# Editing a nanobody against L-threonylcarbamoyladenylate synthase

An arginine in a surface loop is the landmark of this site on L-threonylcarbamoyladenylate synthase from an Acidimicrobiia bacterium. The starting nanobody surrounds it with CDR3 aspartates, backbone groups and a tyrosine ring. All structures and binding effects here come from a model, and experiments could disagree.

Target: MIKQALVALTKDLVVGVPTDTVYGLAVNAYSESALDRLFEVKGRPADRPIAVLVSGIEQAQKVVEFNPKARELAERYWPGPLTLVLRKSSGVPEHIGNPANRTVGVRMPKHQVALQILADGGPLLVSSANRSGQAPAVDSIAAQEMFGEEVAFYLPGAAGAGESSTVVDLSGTEPVILRAGPVKI

Starting nanobody: QVQLVESGGGSVQAGGSLRLSCAASGQTSNIVRMGWFRQAPGKEREGVAALYVKTGSTYYADSVKGRFTVSLDNAKNTVYLQMNSLKPEDTALYYCAATDDDDYIYPIYDGMDYWGQGTQVTVSA

Folding the sequences together gives this model.
Amino acid sequence: MIKQALVALTKDLVVGVPTDTVYGLAVNAYSESALDRLFEVKGRPADRPIAVLVSGIEQAQKVVEFNPKARELAERYWPGPLTLVLRKSSGVPEHIGNPANRTVGVRMPKHQVALQILADGGPLLVSSANRSGQAPAVDSIAAQEMFGEEVAFYLPGAAGAGESSTVVDLSGTEPVILRAGPVKI
Amino acid sequence: QVQLVESGGGSVQAGGSLRLSCAASGQTSNIVRMGWFRQAPGKEREGVAALYVKTGSTYYADSVKGRFTVSLDNAKNTVYLQMNSLKPEDTALYYCAATDDDDYIYPIYDGMDYWGQGTQVTVSA
């Protein structure tokens, strides 16, 4: 099953991936055309960047520049519902994250299926599996009912019961909480 | 499919107070964040205050911090902006906005899906 998802990702296609918070729709982070397709499938405005999921700190460091506070928080709370917004590493494409200030949110999900596909396939851009105005799908069956063949492959599984992540911006001189969530900082 | 209707605007002298209301109707169960924005003549629209519906967490622009309070009445699906110690520079058209997009992880005032028509606040010296 993971092999089929990886093949679809290498073809710049959208795949369904269970995570600890939602059932997600995912694309290869480095594929701009796949990201465009994901936004088209969801009907999401192209100017709303989404987070990058990673398999851990080592993979995250290829996408973003860590500082001591970011490392401390990641070591304490990852895998888990904490998203760190950091400056992009040199050479990371413009379509990843926020082009206005060259930042992107990164998170290591607490879900075995998600972690395996991230480890084998690299970072993914991930959005919740819902159309505008609808609740997110809770599992692969609900996601398949919602999106049909617009998504190339649905990894079997269900989202965890987790709340949306805490989001902290660590790209500036002072930490700024952008979204309150289960991790208290 | 969410409709937002603002009320409570008006004219007041500097130092006065106003309370704005924003009633939400339609498919409101998925709303995750609501906020107040303002646009003064000749300026860009800016975020003033916001809150996350589930946690009740609130955020304020530096220019209004300590003077404005945003709150939510879940039973009425209504968000309020209590504006105290008003200044002439607070004069603007005030908008209520909301989003059901829980993926948006960047500036709290961005990514709003639904907007009201606005209510005018005028503060005279």
């Amino acid at each position: 099953m993971i092999k089929q998802a990886l093949v679809a990702l290498t073809k710049d296609l959208v795949v369904g991936v269970p995570t600890d918070t939602v059932y997600g729709l995912a694309v290869n982070a480095y594929s701009e055309s796949a990201l465009d397709r994901l936004f088209e499938v969801k009907g999401r405005p192209a100017d709303r960047p989404i987070a990058v999921l990673v398999s851990g700190i080592e993979q995250a460091q290829k996408v973003v520049e860590f500082n001591p506070k970011a490392r401390e928080l990641a070591e304490r709370y990852w895998p888990g519902p904490l998203t760190l917004v950091l400056r992009k590493s040199s050479g990371v494409p413009e379509h990843i994250g926020n082009p206005a200030n060259r930042t992107v949110g990164v998170r290591m999900p607490k879900h075995q299926v998600a972690l395996q596909i991230l480890a084998d396939g690299g970072p993914l851009l991930v959005s919740s599996a819902n159309r505008s105005g609808q609740a997110p799908a809770v599992d692969s069956i609900a996601a398949q009912e919602m999106f049909g063949e617009e998504v190339a492959f649905y990894l079997p599984g269900a989202a965890g019961a987790g709340e949306s992540s805490t989001v902290v911006d660590l790209s500036g001189t002072e930490p700024v909480i952008l979204r309150a969530g289960p991790v208290k900082i | 499919q969410v409709q937002l209707v603002e009320s409570g605007g008006g004219s007041v002298q500097a130092g006065g107070s106003l309370r704005l209301s924003c009633a939400a109707s339609g498919q409101t169960s998925n709303i995750v964040r609501m906020g107040w924005f303002r646009q003064a003549p000749g300026k860009e629209r800016e975020g003033v205050a916001a809150l996350y519906v589930k946690t009740g967490s609130t955020y304020y622009a530096d220019s209004v911090k300590g003077r404005f309070t945003v709150s939510l009445d879940n039973a009425k699906n209504t968000v309020y902006l209590q504006m105290n110690s008003l200044k002439p520079e607070d004069t603007a058209l005030y908008y209520c906005a909301a989003t059901d997009d829980d993926d948006y992880i960047y500036p709290i005032y961005d990514g709003m899906d639904y907007w009201g028509q606005g209510t005018q606040v005028t503060v005279s010296a």

Numbering is sequential along each chain, not Kabat or IMGT. Each mutant is built on the running best and compared with it.

## The CDR3 aspartates

The mutant D102L with D113N is predicted to bind more weakly. In the starting design, binder Asp102 forms a salt bridge with target Arg179 and a hydrogen bond with Ser164, while binder Asp113 pairs with the landmark arginine, Arg48. Both edits remove a negative charge facing an arginine, a plausible cost, although the mutant's pose is too uncertain to confirm it.

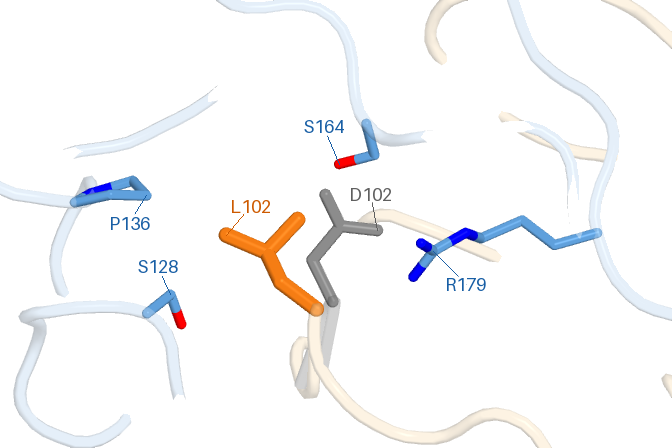
D102L near target Ser164 and Arg179, with the old side chain gray, the new one orange and target residues blue. Here and below, any dashes link polar atoms that lie close in one sampled model; the text goes by what most predictions agree on, which may be fewer bonds.

D101N with D113E is a much poorer predicted binder. Binder Asp101 bridges target Arg44 and Arg48, and asparagine keeps its shape without its charge. Glutamate at 113 keeps the charge facing Arg48 but lengthens the reach. No reliable pose emerges, and either edit could be responsible.

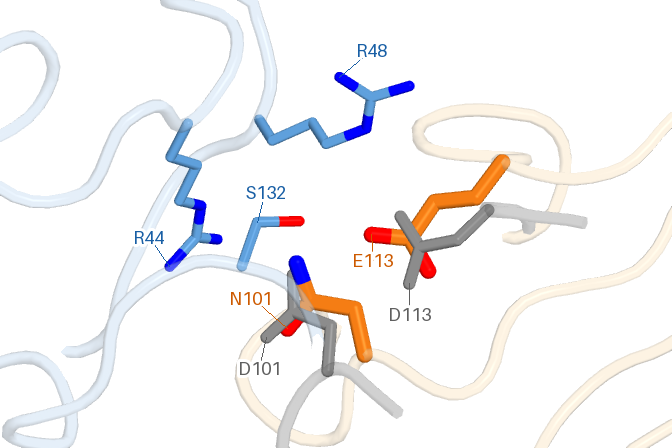
D101N and D113E with target Arg44, Arg48 and Ser132.

## CDR3 and CDR2 around target Arg179

I105P with M112Y is predicted to bind much more tightly and becomes the running best. Binder Ile105 packs against target Ala51 and Val167, whereas proline contacts Val167 and Arg179. Binder Pro107 also gains contact with target Leu178. Tyr112 only grazes target Arg48, losing the backbone hydrogen bond that Met112 makes. Proline may help shape the loop, but these contacts hardly explain so large a gain.

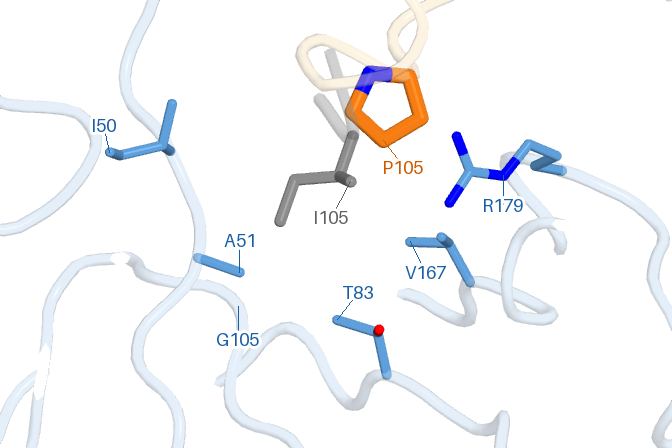
I105P among target residues including Ala51, Val167 and Arg179.

Y52F with D102R gives a far poorer predicted binder. In CDR2, phenylalanine still lies against target Arg179 but lacks tyrosine's hydrogen bond to the Leu178 backbone. Binder Arg102 keeps the bonds to target Ser164 and Arg179's backbone, and reaches Ser128, Pro136 and Gly162. However, it replaces the Arg179 salt bridge with like charges side by side, which may outweigh the added contacts.

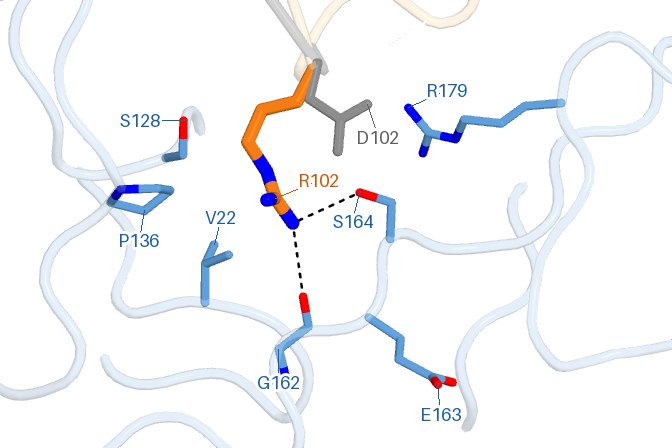
D102R with target Ser128, Pro136, Gly162, Ser164 and Arg179.

Combining D100Y and D103T makes predicted binding much weaker. In the running best, binder Asp100 hydrogen-bonds to the backbone of target Gly133, and Asp103 to Ser127 and Ser128. Threonine is neutral and shorter, so it may be unable to serve both serines, while tyrosine adds bulk at 100. The model cannot place this mutant with confidence.

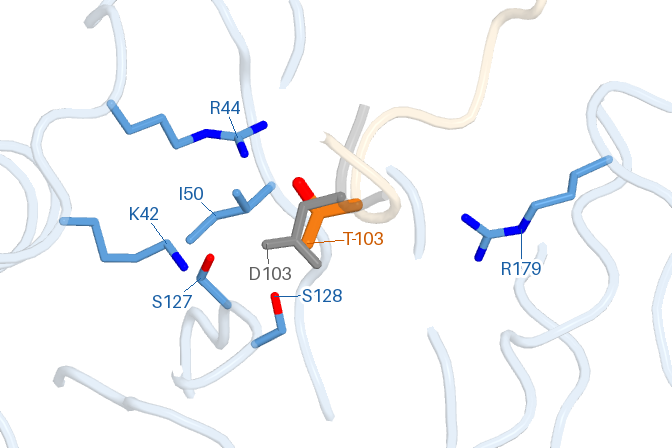
D103T laid onto the earlier design's pose, near target Lys42, Arg44, Ser127 and Ser128.

Y52W with P105I leaves predicted binding about the same, so the running best stands. Binder Trp52 preserves the hydrogen bond to target Leu178's backbone and the packing against Arg179, which suggests that another aromatic donor can do this job. Ile105 keeps target Val167 but gives up Arg179. Nearby, a hydrogen bond to the target Ala180 backbone passes from binder Tyr59 to Ser57.

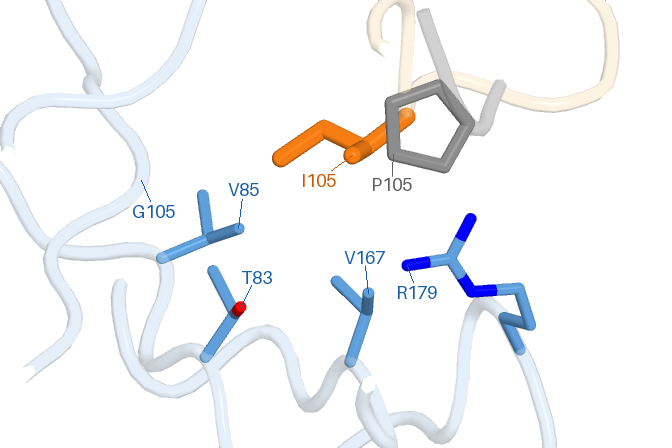
P105I beside target Val85, Val167 and Arg179.

D102R with Y112M is predicted to bind far more weakly. Arginine again displaces the binder aspartate that pairs with target Arg179, and methionine replaces a tyrosine with only marginal contact to Arg48. There is no dependable pose. Charge repulsion would fit both Arg102 mutants, though each carries a second edit.

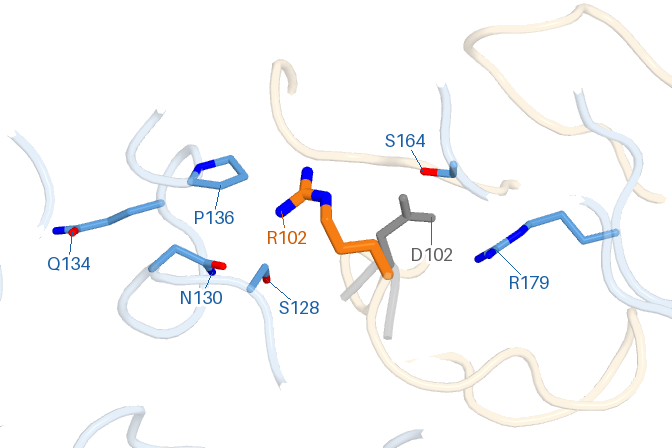
D102R near target Ser128, Ser164 and Arg179.

## The target's Arg48 and Gly133 loops

The Y52P and D101S mutant is a much poorer predicted binder. Proline has neither the aromatic ring nor the donor that binder Tyr52 offers target Arg179 and Leu178. Serine at 101 cannot form salt bridges with target Arg44 and Arg48. With two separate patches altered and no trustworthy pose, the loss cannot be pinned on one.

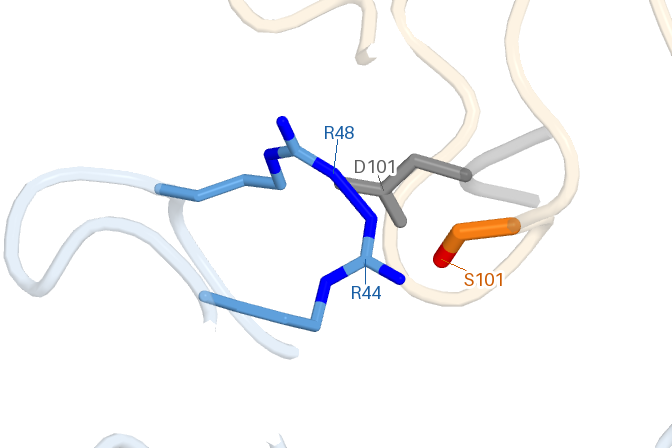
D101S with target Arg44 and Arg48.

N30R with G111K is also predicted to bind much more weakly. Binder Asn30, in CDR1, hydrogen-bonds to target Gly133's backbone and touches Ala135. The backbone of binder Gly111 bonds to target Arg48. Lysine there could bring both crowding and repulsion, and arginine may be a poor fit at 30, but the pose is too doubtful to tell.

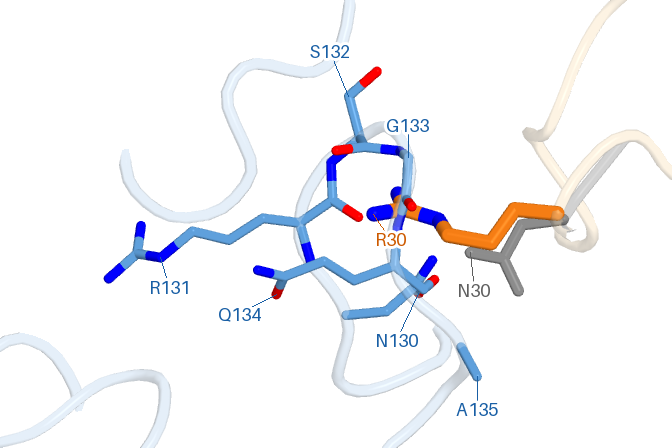
N30R laid onto the earlier design's pose, beside target Gly133, Gln134 and Ala135.

Predicted binding is far weaker for Y104F with Y112L. Binder Tyr104 rests against target Arg48 and Pro49, and phenylalanine removes only its hydroxyl. Tyr112 has little direct contact to lose. The old contacts do not explain the drop, and no confident new pose is available. One of these tyrosines may support the loop's shape.

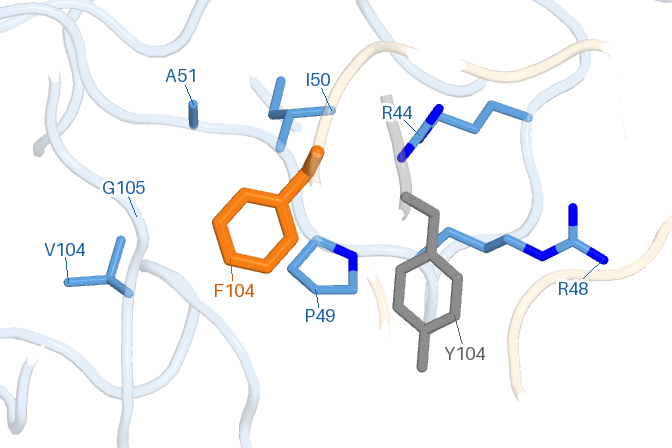
Y104F near target Arg44, Arg48 and Pro49.

## The CDR3 tip and its surroundings

P105I with P107G is a better predicted binder and takes over as the running best, with Tyr112 retained. Ile105 holds target Val167 and loses Arg179, while Gly107 keeps little of proline's contact with Leu178. Between them, binder Tyr106 gains packing against target Pro49 and a hydrogen bond to the Ile50 backbone. Removing both prolines may let that tyrosine settle in. P105I brought no net gain alongside Y52W, which hints at a role for glycine without isolating it.

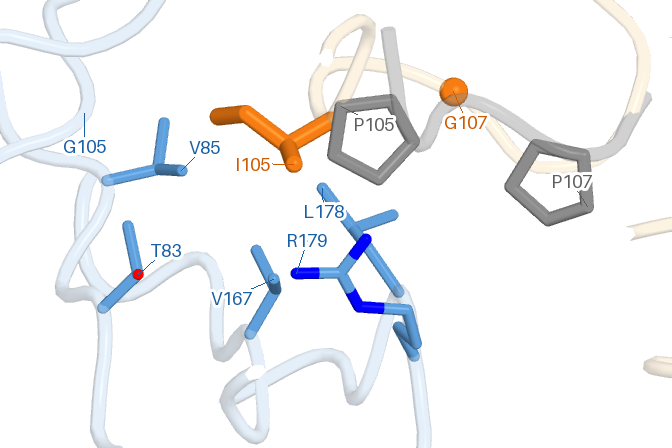
P105I and P107G with target Val167, Leu178 and Arg179.

S57L with D101S is predicted to bind much more weakly. Binder Ser57 only brushes target Ala180, whereas Asp101 holds salt bridges to Arg44 and Arg48. The pose is unreliable and leucine's bulk could contribute. Still, every mutant that neutralizes Asp101 fares badly, which points toward its charge.

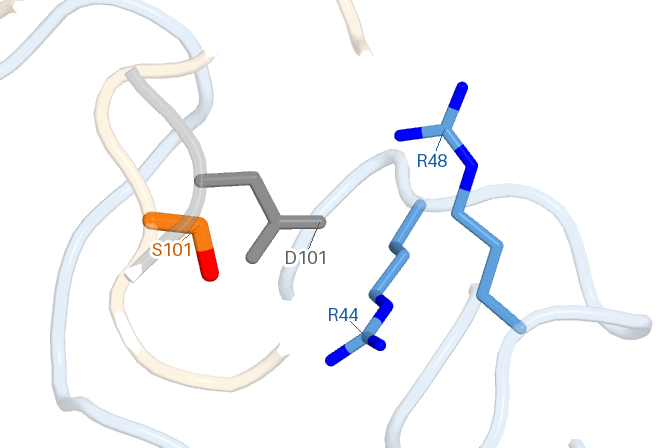
D101S next to target Arg44 and Arg48.

D100W with Y106F makes a poorer predicted binder. Trp100 packs against target Ser132 and Gly133, where aspartate has only slight contact. Phe106 keeps target Pro49, Val85, Asn98 and Val104, but loses the packing against Gly97 and Gly105 and the hydrogen bonds to the Ile50 and Gly105 backbones. This pocket seems to want a polar tip on the ring, though tryptophan may share the blame.

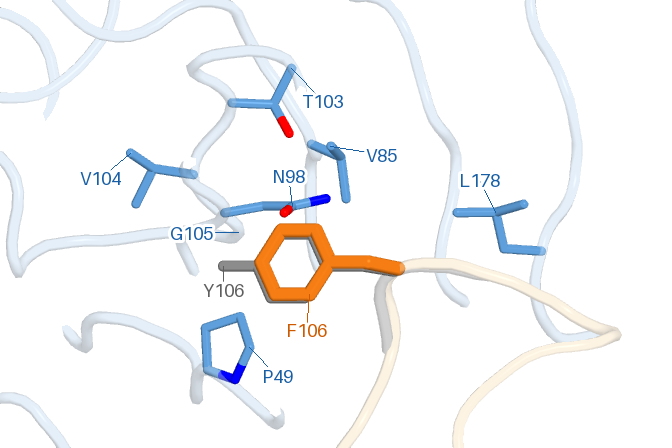
Y106F among target Pro49, Val85, Asn98, Val104 and Gly105.

For D102S with Y104V, predicted binding is much weaker. Binder Ser102 keeps its backbone bond to target Arg179 and finds Ser128, but loses the salt bridge and the Ser164 bond. Val104 touches target Arg179 instead of Arg48 and Pro49. Binder Tyr106 also loses target Val85 and Gly97, suggesting that the smaller side chains unsettle the neighboring loop.

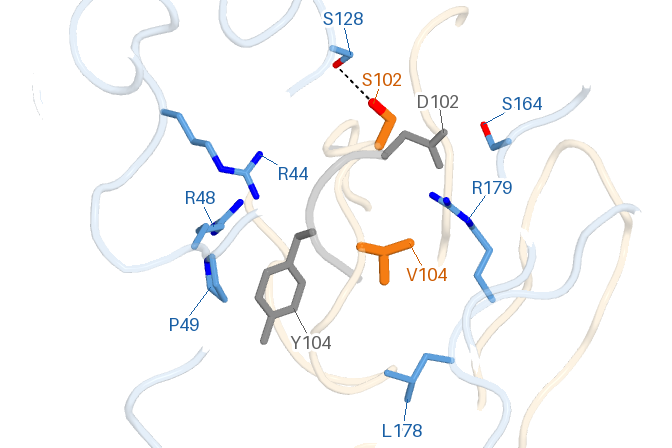
D102S and Y104V with target Arg48, Pro49, Ser128, Ser164 and Arg179.

N30Y with I108Y is predicted to bind about as tightly as the running best and is not carried forward. Tyr30 extends contact from target Ala135 to Gly133 and Gln134. Tyr108 keeps isoleucine's packing against target Leu178 and adds a hydrogen bond to the Ile177 backbone. Meanwhile binder Tyr106 loses packing against target Gly97 and Gly105, which may offset the gains.

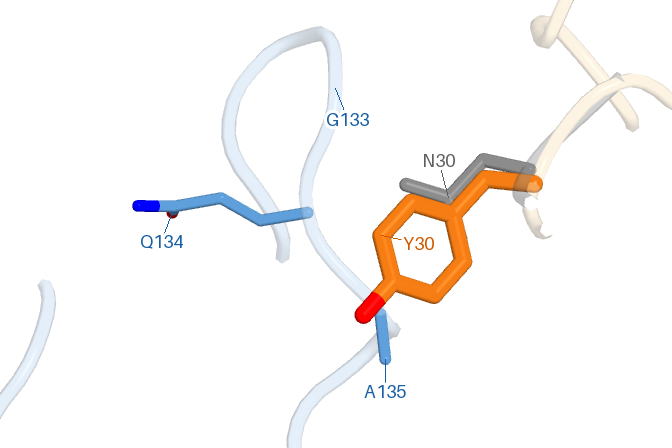
N30Y with target Gly133, Gln134 and Ala135.

## What the site favors

The best design overall is the P105I and P107G mutant. Since position 105 returns to isoleucine, it differs from the start only by P107G and M112Y. It is predicted to bind much more tightly than the start, with a confidently modelled interface.

Final nanobody: QVQLVESGGGSVQAGGSLRLSCAASGQTSNIVRMGWFRQAPGKEREGVAALYVKTGSTYYADSVKGRFTVSLDNAKNTVYLQMNSLKPEDTALYYCAATDDDDYIYGIYDGYDYWGQGTQVTVSA

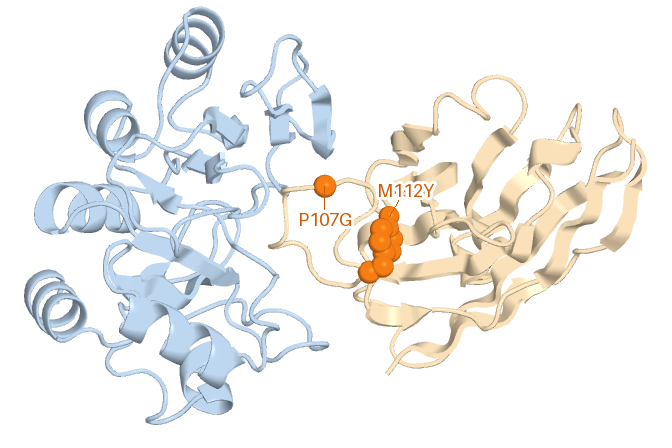
The final complex, with the target pale blue, the binder pale orange and side chains that differ from the start as orange spheres.

Because the edits come in pairs, preferences at single positions are inferences. The predictions favor an acidic CDR3: Asp101 facing target Arg44 and Arg48, Asp102 facing Arg179 and Ser164, and Asp103 bonding to Ser127 and Ser128. Asp113 and the Gly111 backbone complete the hold on Arg48.

They also favor binder Tyr104 against target Arg48 and Pro49, and Tyr106 with its hydroxyl intact for the Ile50 and Gly105 backbones. Position 105 suits isoleucine or proline against target Val167, and position 52 an aromatic donor, tyrosine or tryptophan, for the Leu178 backbone. Gly107 and Tyr112 belong to the favored combination despite little direct contact. Binder positions 30 and 108 appear to tolerate tyrosine.

The edits to avoid, on these predictions, are those that neutralize the aspartates at 101 to 103, put positive charge beside the target's arginines, or strip the hydroxyl or ring from the interface tyrosines.